# Mutating a helical minibinder against a molybdopterin synthase sulfur carrier subunit

The surface covered by the binder consisted of a hydrophobic patch, a charged rim and a flexible-looking stretch toward the C-terminus. It belonged to the molybdopterin synthase sulfur carrier subunit of a candidate division KSB1 bacterium.

Target sequence: MKIRILLYASLRDAVGAREVEIELPGPLTPLQIAERLASQYPRLGPHLKSLSFAVDGEFVPAHAALTQVRELALLPPVSGGLGQAW

Starting binder, 92 residues: SVEEEKKRQRETIKELKEKAERLRRRMEREGAPASLMGLMKMAFGVFENYERAGPLKLSKSELEADVYLLGSIVEDIPDKFEKWLEERARRQ

Structure prediction before any mutation:
């Protein structure tokens, strides 16, 4: 299954694109998806511990079970936090 | 000075929010799709967290990061919205 990854700020620098599409073997959490992306884009590795994630405009926890998700936004740390632990 | 730079950064974020508010109103008038409205919702979520953090309490590096993040989100949306309008116009 394919998922579109939206990248913002320094994450665009790490990947070299505003968005990318990757193939997934099945449902994964936001962090698992980011880890898979980092295997293709090693400069993303240092960012992994501090990412925020959004689906359909809603911020989601890094370990949330994602079902039927076609698009995931990755963001660097946000001032004030998003009320979610990572 | 550092304080003058921080003041400019806070003003930049204010200007970004005003731009996003105008764009959101236009997108609502035009009936923009849920996917684009979701990106706008995400942007305003980030603005809300920035405001909750207390902009006067943020360091220069924190403000720089917020300007970069908010700028990248807010400036991404107009391109996607204009492409959507073009696609809609072709269907008519």
């Amino acid at each position: 299954m394919k998922i579109r990854i939206l990248l913002y700020a320094s994450l665009r620098d790490a990947v070299g694109a505003r968005e990318v599409e990757i193939e997934l073997p099945g449902p994964l959490t936001p962090l698992q998806i980011a880890e898979r992306l980092a295997s293709q884009y090693p400069r993303l590795g240092p960012h992994l511990k501090s990412l925020s994630f959004a689906v359909d405009g809603e911020f989601v926890p890094a370990h949330a079970a994602l079902t039927q998700v076609r698009e995931l936004a990755l963001l660097p740390p946000v001032s004030g936090g998003l009320g979610q632990a990572w | 000075s550092v304080e003058e730079e921080k003041k400019r950064q806070r003003e930049t974020i204010k200007e970004l929010k005003e731009k996003a508010e105008r764009l959101r109103r236009r997108m609502e008038r035009e009936g923009a799709p849920a996917s684009l409205m979701g990106l706008m919702k995400m942007a305003f979520g980030v603005f809300e967290n920035y405001e909750r953090a207390g902009p006067l309490k943020l360091s220069k590096s924190e403000l720089e990061a917020d300007v970069y993040l908010l700028g990248s989100i807010v400036e991404d949306i107009p391109d996607k919205f204009e492409k959507w309008l073009e696609e809609r116009a072709r269907r008519q």

Binder helices 2 and 3 formed most of the interface. Met42 lay against the target's Tyr8, Ala54, Phe59, Ala73 and Leu75, while helix 3 reached from the target's Ser79 to its Arg12, Arg18 and Glu19.

All structures and effects on binding came from prediction, and none was measured. Each design was made from, and compared with, the best so far, called the template. Mutations always refer to the binder.

## 1. p.Ala65Arg and p.Ser72Asp

With these two helix 3 mutations, computed binding went up. Ser72 had hydrogen-bonded to the backbone of target Ala9. Asp72 kept that bond, rested against target Tyr8, formed salt bridges with Arg12 and Arg18, and added a backbone hydrogen bond to Arg18. Arg65 only grazed target Pro77, where alanine had made no steady contact. Charge pairing was a plausible explanation, although neither mutation was tested alone. This design became the template.

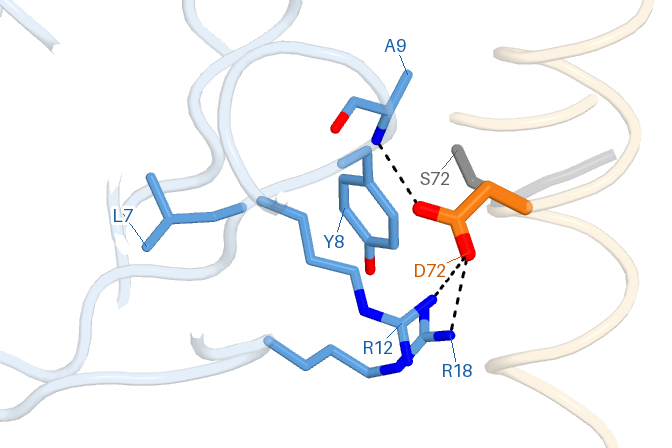
p.Ser72Asp, with the old side chain in gray, the new one in orange, and target Tyr8, Ala9, Arg12 and Arg18 in blue. Here and below, any dashes link polar atoms that lie close in one sampled model; the discussion ignores those that don't recur across predictions.

## 2. p.Arg52Tyr and p.Ala53Leu

This helix 2 pair brought computed binding down. Arg52 had hydrogen-bonded to the backbone of target Gly80, whereas tyrosine found no steady partner. Position 53 shifted its contact from target Ser79 to Gly80. Either the lost bond or the added bulk could have been responsible, and the template was retained.

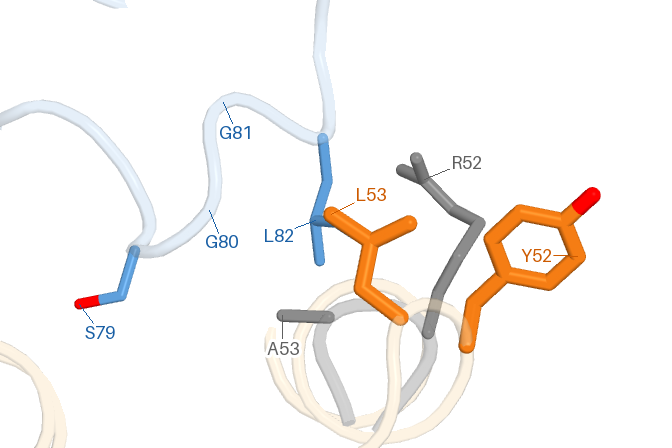
p.Arg52Tyr and p.Ala53Leu beside target Ser79, Gly80, Gly81 and Leu82.

## 3. p.Leu69Met

Computed binding went down when methionine replaced this helix 3 leucine. Both side chains met target Pro76 and Val78, but methionine exchanged Ala9 for Leu75. Branched leucine probably fitted this hydrophobic site better than a flexible, unbranched chain did, and it was kept.

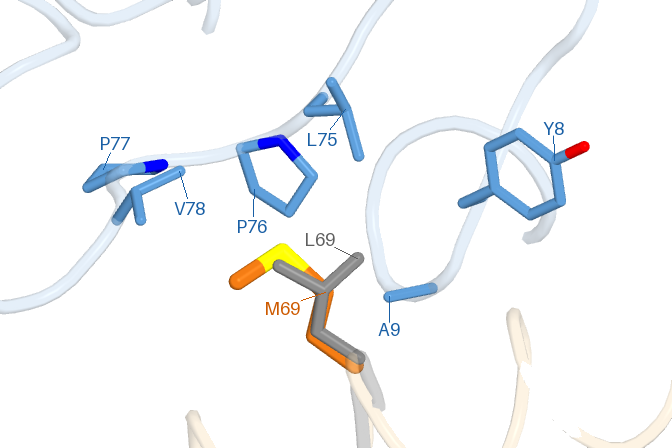
p.Leu69Met among target Ala9, Leu75, Pro76 and Val78.

## 4. p.Gly38Tyr and p.Met42Phe

Two aromatic residues in helix 2 sent computed binding sharply down. Gly38 had just brushed target Asp56 and Gly57, and Tyr38 pressed against Asp56. Phe42 retained methionine's partners, target Tyr8, Ala54, Phe59 and Leu75, but binder Leu39 lost target Leu6. The rings may have kept the helix from seating closely, though their effects could not be separated. Both were discarded.

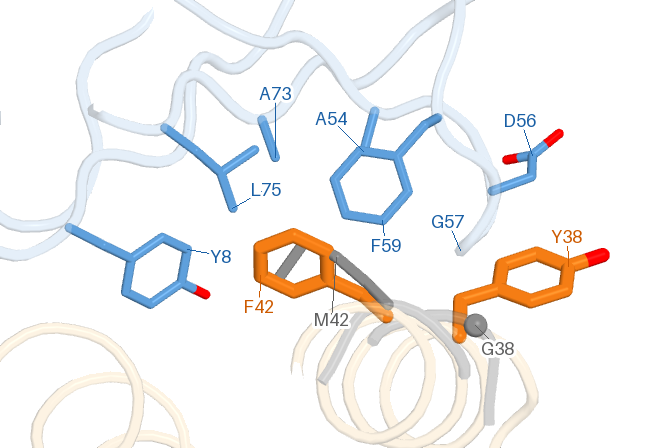
p.Gly38Tyr and p.Met42Phe against target Tyr8, Ala54, Asp56, Phe59 and Leu75.

## 5. p.Glu62His

Histidine at this helix 3 position left computed binding essentially unchanged. Like glutamate, it made only glancing contact with target Ser79, so the negative charge seemed to matter little. The template kept Glu62.

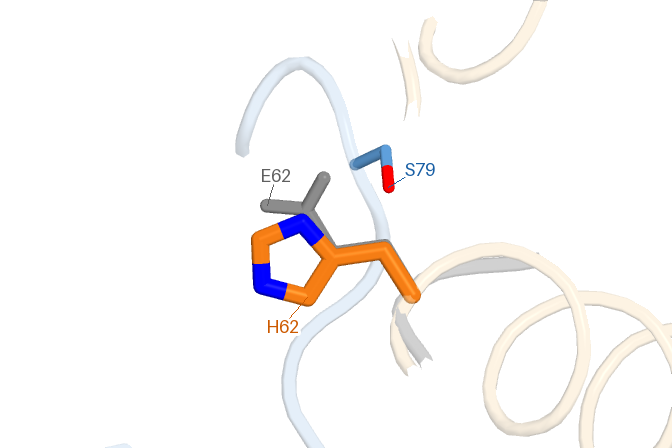
p.Glu62His near target Ser79.

## 6. p.Gly38Leu and p.Asp72Val

Computed binding went down steeply with this pair, which was dropped. The binder could not be placed reliably, so its new contacts were unknown. In helix 3, valine could not have reproduced the salt bridges from Asp72 to target Arg12 and Arg18. In helix 2, leucine again added bulk near target Asp56 and Gly57. Either change might have accounted for the loss.

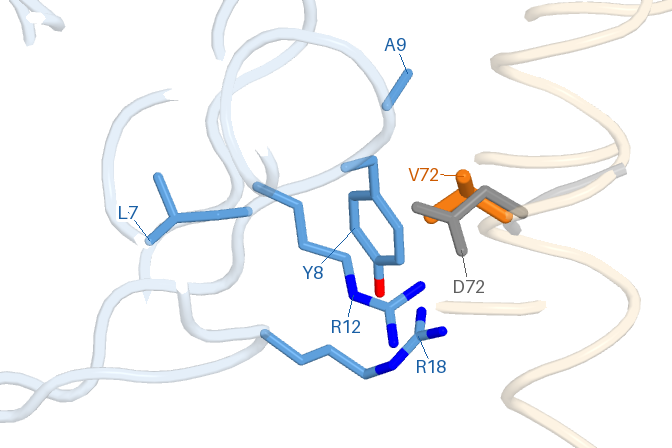
p.Asp72Val, laid onto the template's pose, with target Tyr8, Ala9, Arg12 and Arg18.

## 7. p.Val46Phe and p.Asp76Trp

These mutations took computed binding a long way down. In helix 2, Phe46 met target Leu82 and Trp86 instead of valine's partner, Val78. In helix 3, Trp76 stayed against target Tyr8 and Arg18 but lacked aspartate's hydrogen bond to the first and salt bridge to the second. Binder Leu39, Lys41 and Ala53 also lost contacts, while Met42 and Glu62 gained some, suggesting a rearranged interface. Neither mutation was kept.

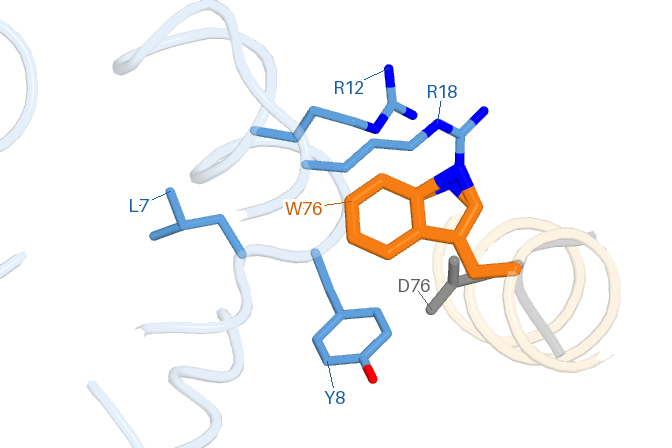
p.Asp76Trp beside target Tyr8, Arg12 and Arg18.

## 8. p.Ser35Arg and p.Asp79Glu

This pair took computed binding up. Neither original residue had touched the target steadily. Arg35, in helix 2, formed a salt bridge with target Glu71, although it also approached the like-charged Arg4. Glu79, in helix 3, just reached target Arg18. Both longer side chains could have helped by nearing an opposite charge, and both entered the template.

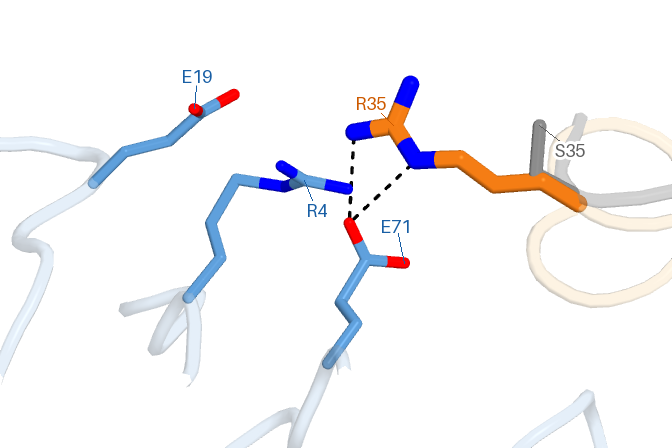
p.Ser35Arg with target Arg4, Glu19 and Glu71.

## 9. p.Asp76Tyr

With tyrosine at position 76, computed binding went down. The ring contacted target Leu6, Tyr8, Arg18 and Glu19, and a hydrogen bond to Glu19 replaced an unfavorable pairing of like charges. However, the Arg18 salt bridge and Tyr8 hydrogen bond disappeared, as did binder Leu39's contact with target Leu6 and Asp72's backbone bond to Arg18. As with tryptophan, aromatic surface apparently could not replace a well-placed carboxylate. Asp76 stayed.

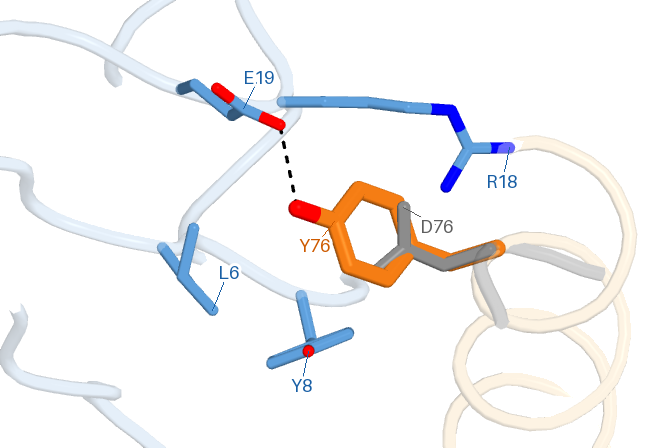
p.Asp76Tyr among target Leu6, Tyr8, Arg18 and Glu19.

## 10. p.Val46Asp and p.Asp66Arg

Computed binding went far down with these mutations. Val46 had nestled against target Val78 and Leu82, whereas aspartate only skimmed Phe59, Leu75 and Val78, a poor environment for a charge. Arg66, in helix 3, touched target Val78 but lost aspartate's hydrogen bonds to Ser79, including one to its backbone. Binder Asn49, Ala53 and Leu58 lost their contacts too. The pair seemed to loosen the hold on the target's tail and was rejected.

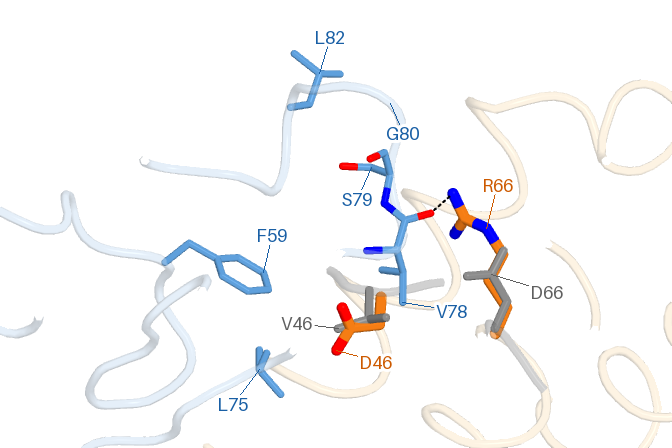
p.Val46Asp and p.Asp66Arg around target Phe59, Leu75, Val78, Ser79 and Leu82.

## 11. p.Gly45Ser

Computed binding held level with serine at this helix 2 position. Glycine had lightly touched target Phe59 and Leu82, while serine lay against Phe59 and Trp86, and binder Asp66 gained contact with target Val78. The extra contacts brought no evident benefit, and Gly45 remained.

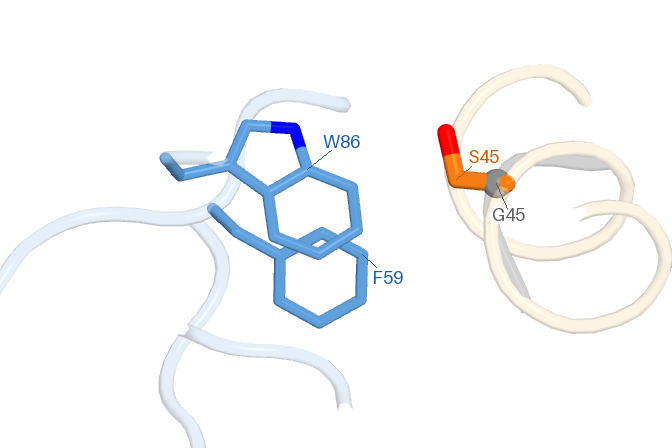
p.Gly45Ser next to target Phe59 and Trp86.

## 12. p.Ala53Ser

This mutation made no appreciable difference to computed binding. Serine sat against target Ser79 just as alanine had, suggesting that the site accepted a small side chain with or without a hydroxyl. The template was unchanged.

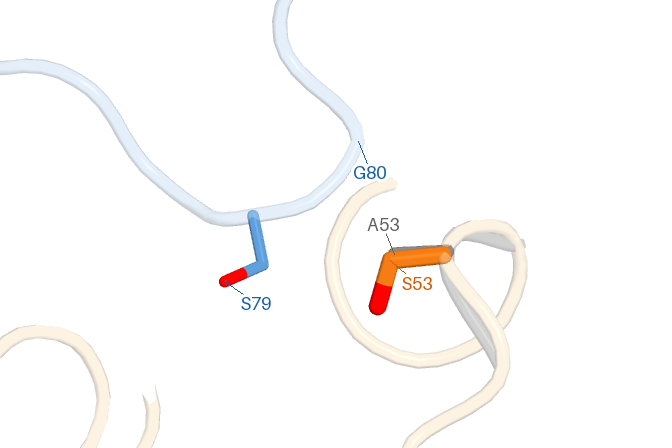
p.Ala53Ser beside target Ser79 and Gly80.

## 13. p.Asn49Ala

Shortening this helix 2 side chain sent computed binding up. Asparagine had leaned on target Leu82, whereas alanine lightly touched the whole stretch from Val78 to Leu82. Three neighboring binder residues gained interactions: Arg52 hydrogen-bonded to the backbone of target Gly81, Arg65 hydrogen-bonded to Ser79, and Asp66 met Val78. The smaller residue probably let the tail settle closer. This design became the template.

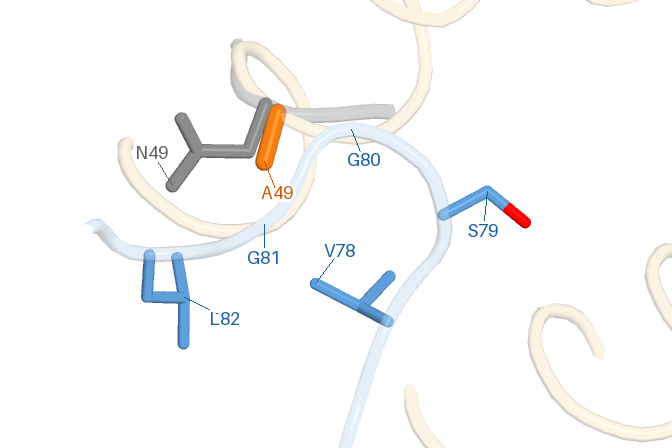
p.Asn49Ala along the target stretch from Val78 to Leu82.

## 14. p.Lys80Phe

Phenylalanine at this helix 3 position brought computed binding down. Lysine's salt bridge with target Glu19 gave way to a marginal contact, and binder Leu39 lost target Leu6. An uncharged ring was presumably a poor partner for the exposed glutamate, and Lys80 was retained.

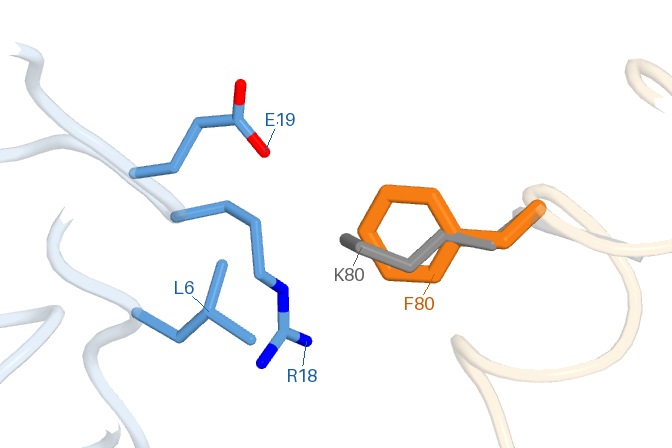
p.Lys80Phe near target Leu6, Arg18 and Glu19.

## 15. p.Tyr50Trp and p.Tyr68Phe

Computed binding stayed about where it was with this pair. Position 50, in helix 2, bonded to target Ser79 backbone to backbone, an interaction that tryptophan preserved. Phe68, in helix 3, kept target Ala9 but lost tyrosine's contact and hydrogen bond with Asp13. That bond appeared dispensable, unless tryptophan compensated. Both tyrosines stayed.

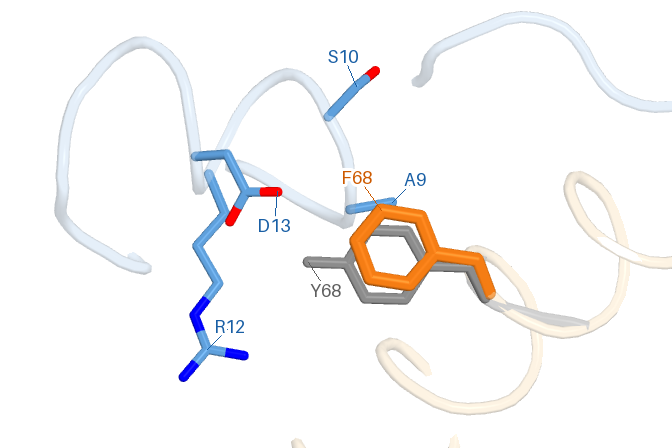
p.Tyr68Phe with target Ala9, Ser10, Arg12 and Asp13.

## 16. p.Arg35Ser

Restoring the original serine scarcely moved computed binding. The salt bridge with target Glu71 vanished, but so did the proximity to Arg4, and the two effects may have offset each other. The gain in design 8 therefore could not safely be credited to Arg35, which nevertheless remained in the template.

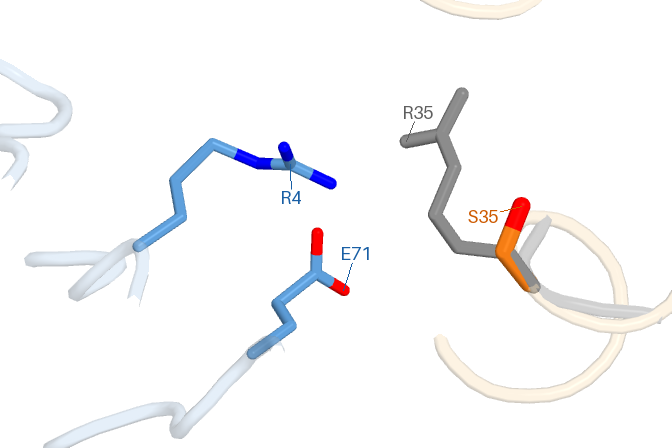
p.Arg35Ser near target Arg4 and Glu71.

## 17. p.Gly45Tyr

Tyrosine at position 45 left computed binding much the same. It lay against target Phe59 and hydrogen-bonded to Glu58, where glycine had made only faint contacts. Together with the serine result, this suggested a position with spare room but little to gain from filling it. Glycine was kept.

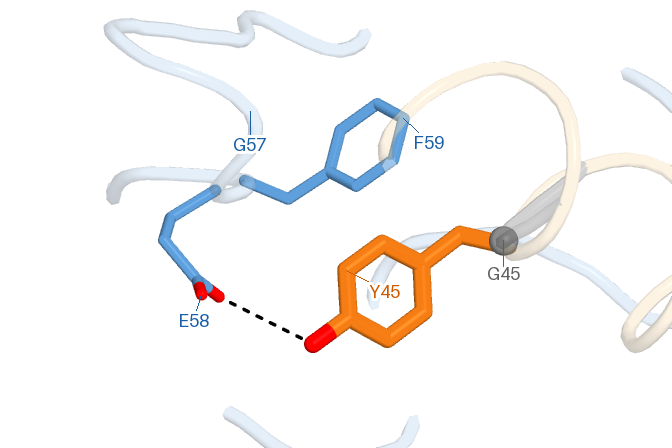
p.Gly45Tyr beside target Glu58 and Phe59.

## 18. p.Leu58Ile and p.Glu62Leu

Computed binding was largely unaffected by this pair. Ile58, in a loop, kept leucine's contact with target Ser79, which Leu62 only grazed, like glutamate and histidine before it. Binder Arg65 exchanged its hydrogen bond to target Ser79 for contact with Val78. Both positions appeared tolerant, and neither mutation was adopted.

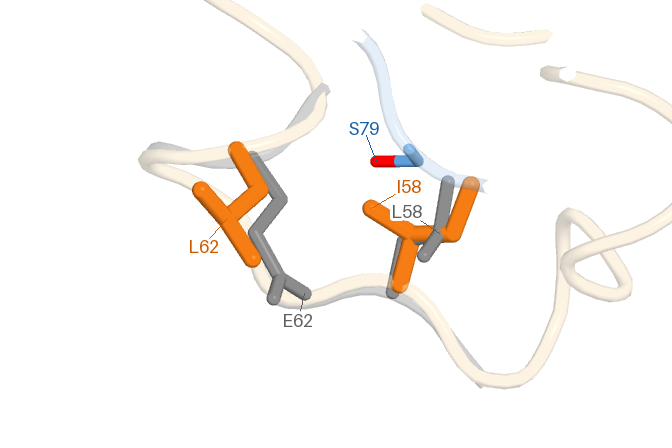
p.Leu58Ile and p.Glu62Leu around target Ser79.

## The final design and what the target wanted

Design 13 was the best overall, carrying p.Ser35Arg, p.Asn49Ala, p.Ala65Arg, p.Ser72Asp and p.Asp79Glu. Its computed binding was far above that of the starting binder, and its interface was predicted with confidence.

Final sequence: SVEEEKKRQRETIKELKEKAERLRRRMEREGAPARLMGLMKMAFGVFEAYERAGPLKLSKSELERDVYLLGDIVEDIPEKFEKWLEERARRQ

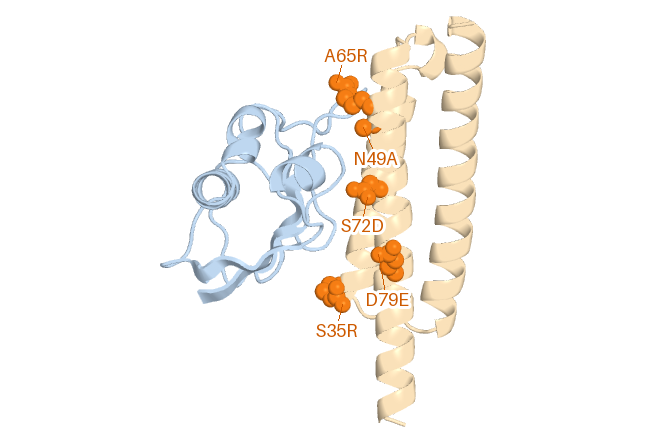
The final complex, with the target in pale blue, the binder in pale orange and the side chains that differ from the start as orange spheres.

At the charged rim, the predictions favored binder aspartates at 72 and 76, facing target Tyr8, Arg12 and Arg18, and lysine at 80, opposite Glu19. On the hydrophobic surface they favored leucine at 69, and the best design retained the aliphatic Leu39, Met42, Val46 and Ile73. Along the target's tail they favored a small residue at 49, with Arg52, Asp66 and the backbone of residue 50 supplying hydrogen bonds. Binder positions 35, 45, 58, 62 and 68 tolerated the substitutions tried, as 53 did serine.

The predictions argued against aromatic residues at 76 or 80 and methionine at 69. They also cautioned against bulk at 38, phenylalanine at 42 or 46, aspartate at 46, arginine at 66, valine at 72, and tyrosine at 52 with leucine at 53, although these were tested only in pairs. Overall, the predictions favored matched charges at the rim, modestly sized hydrophobic side chains at the center, and room for the target's tail to lie close.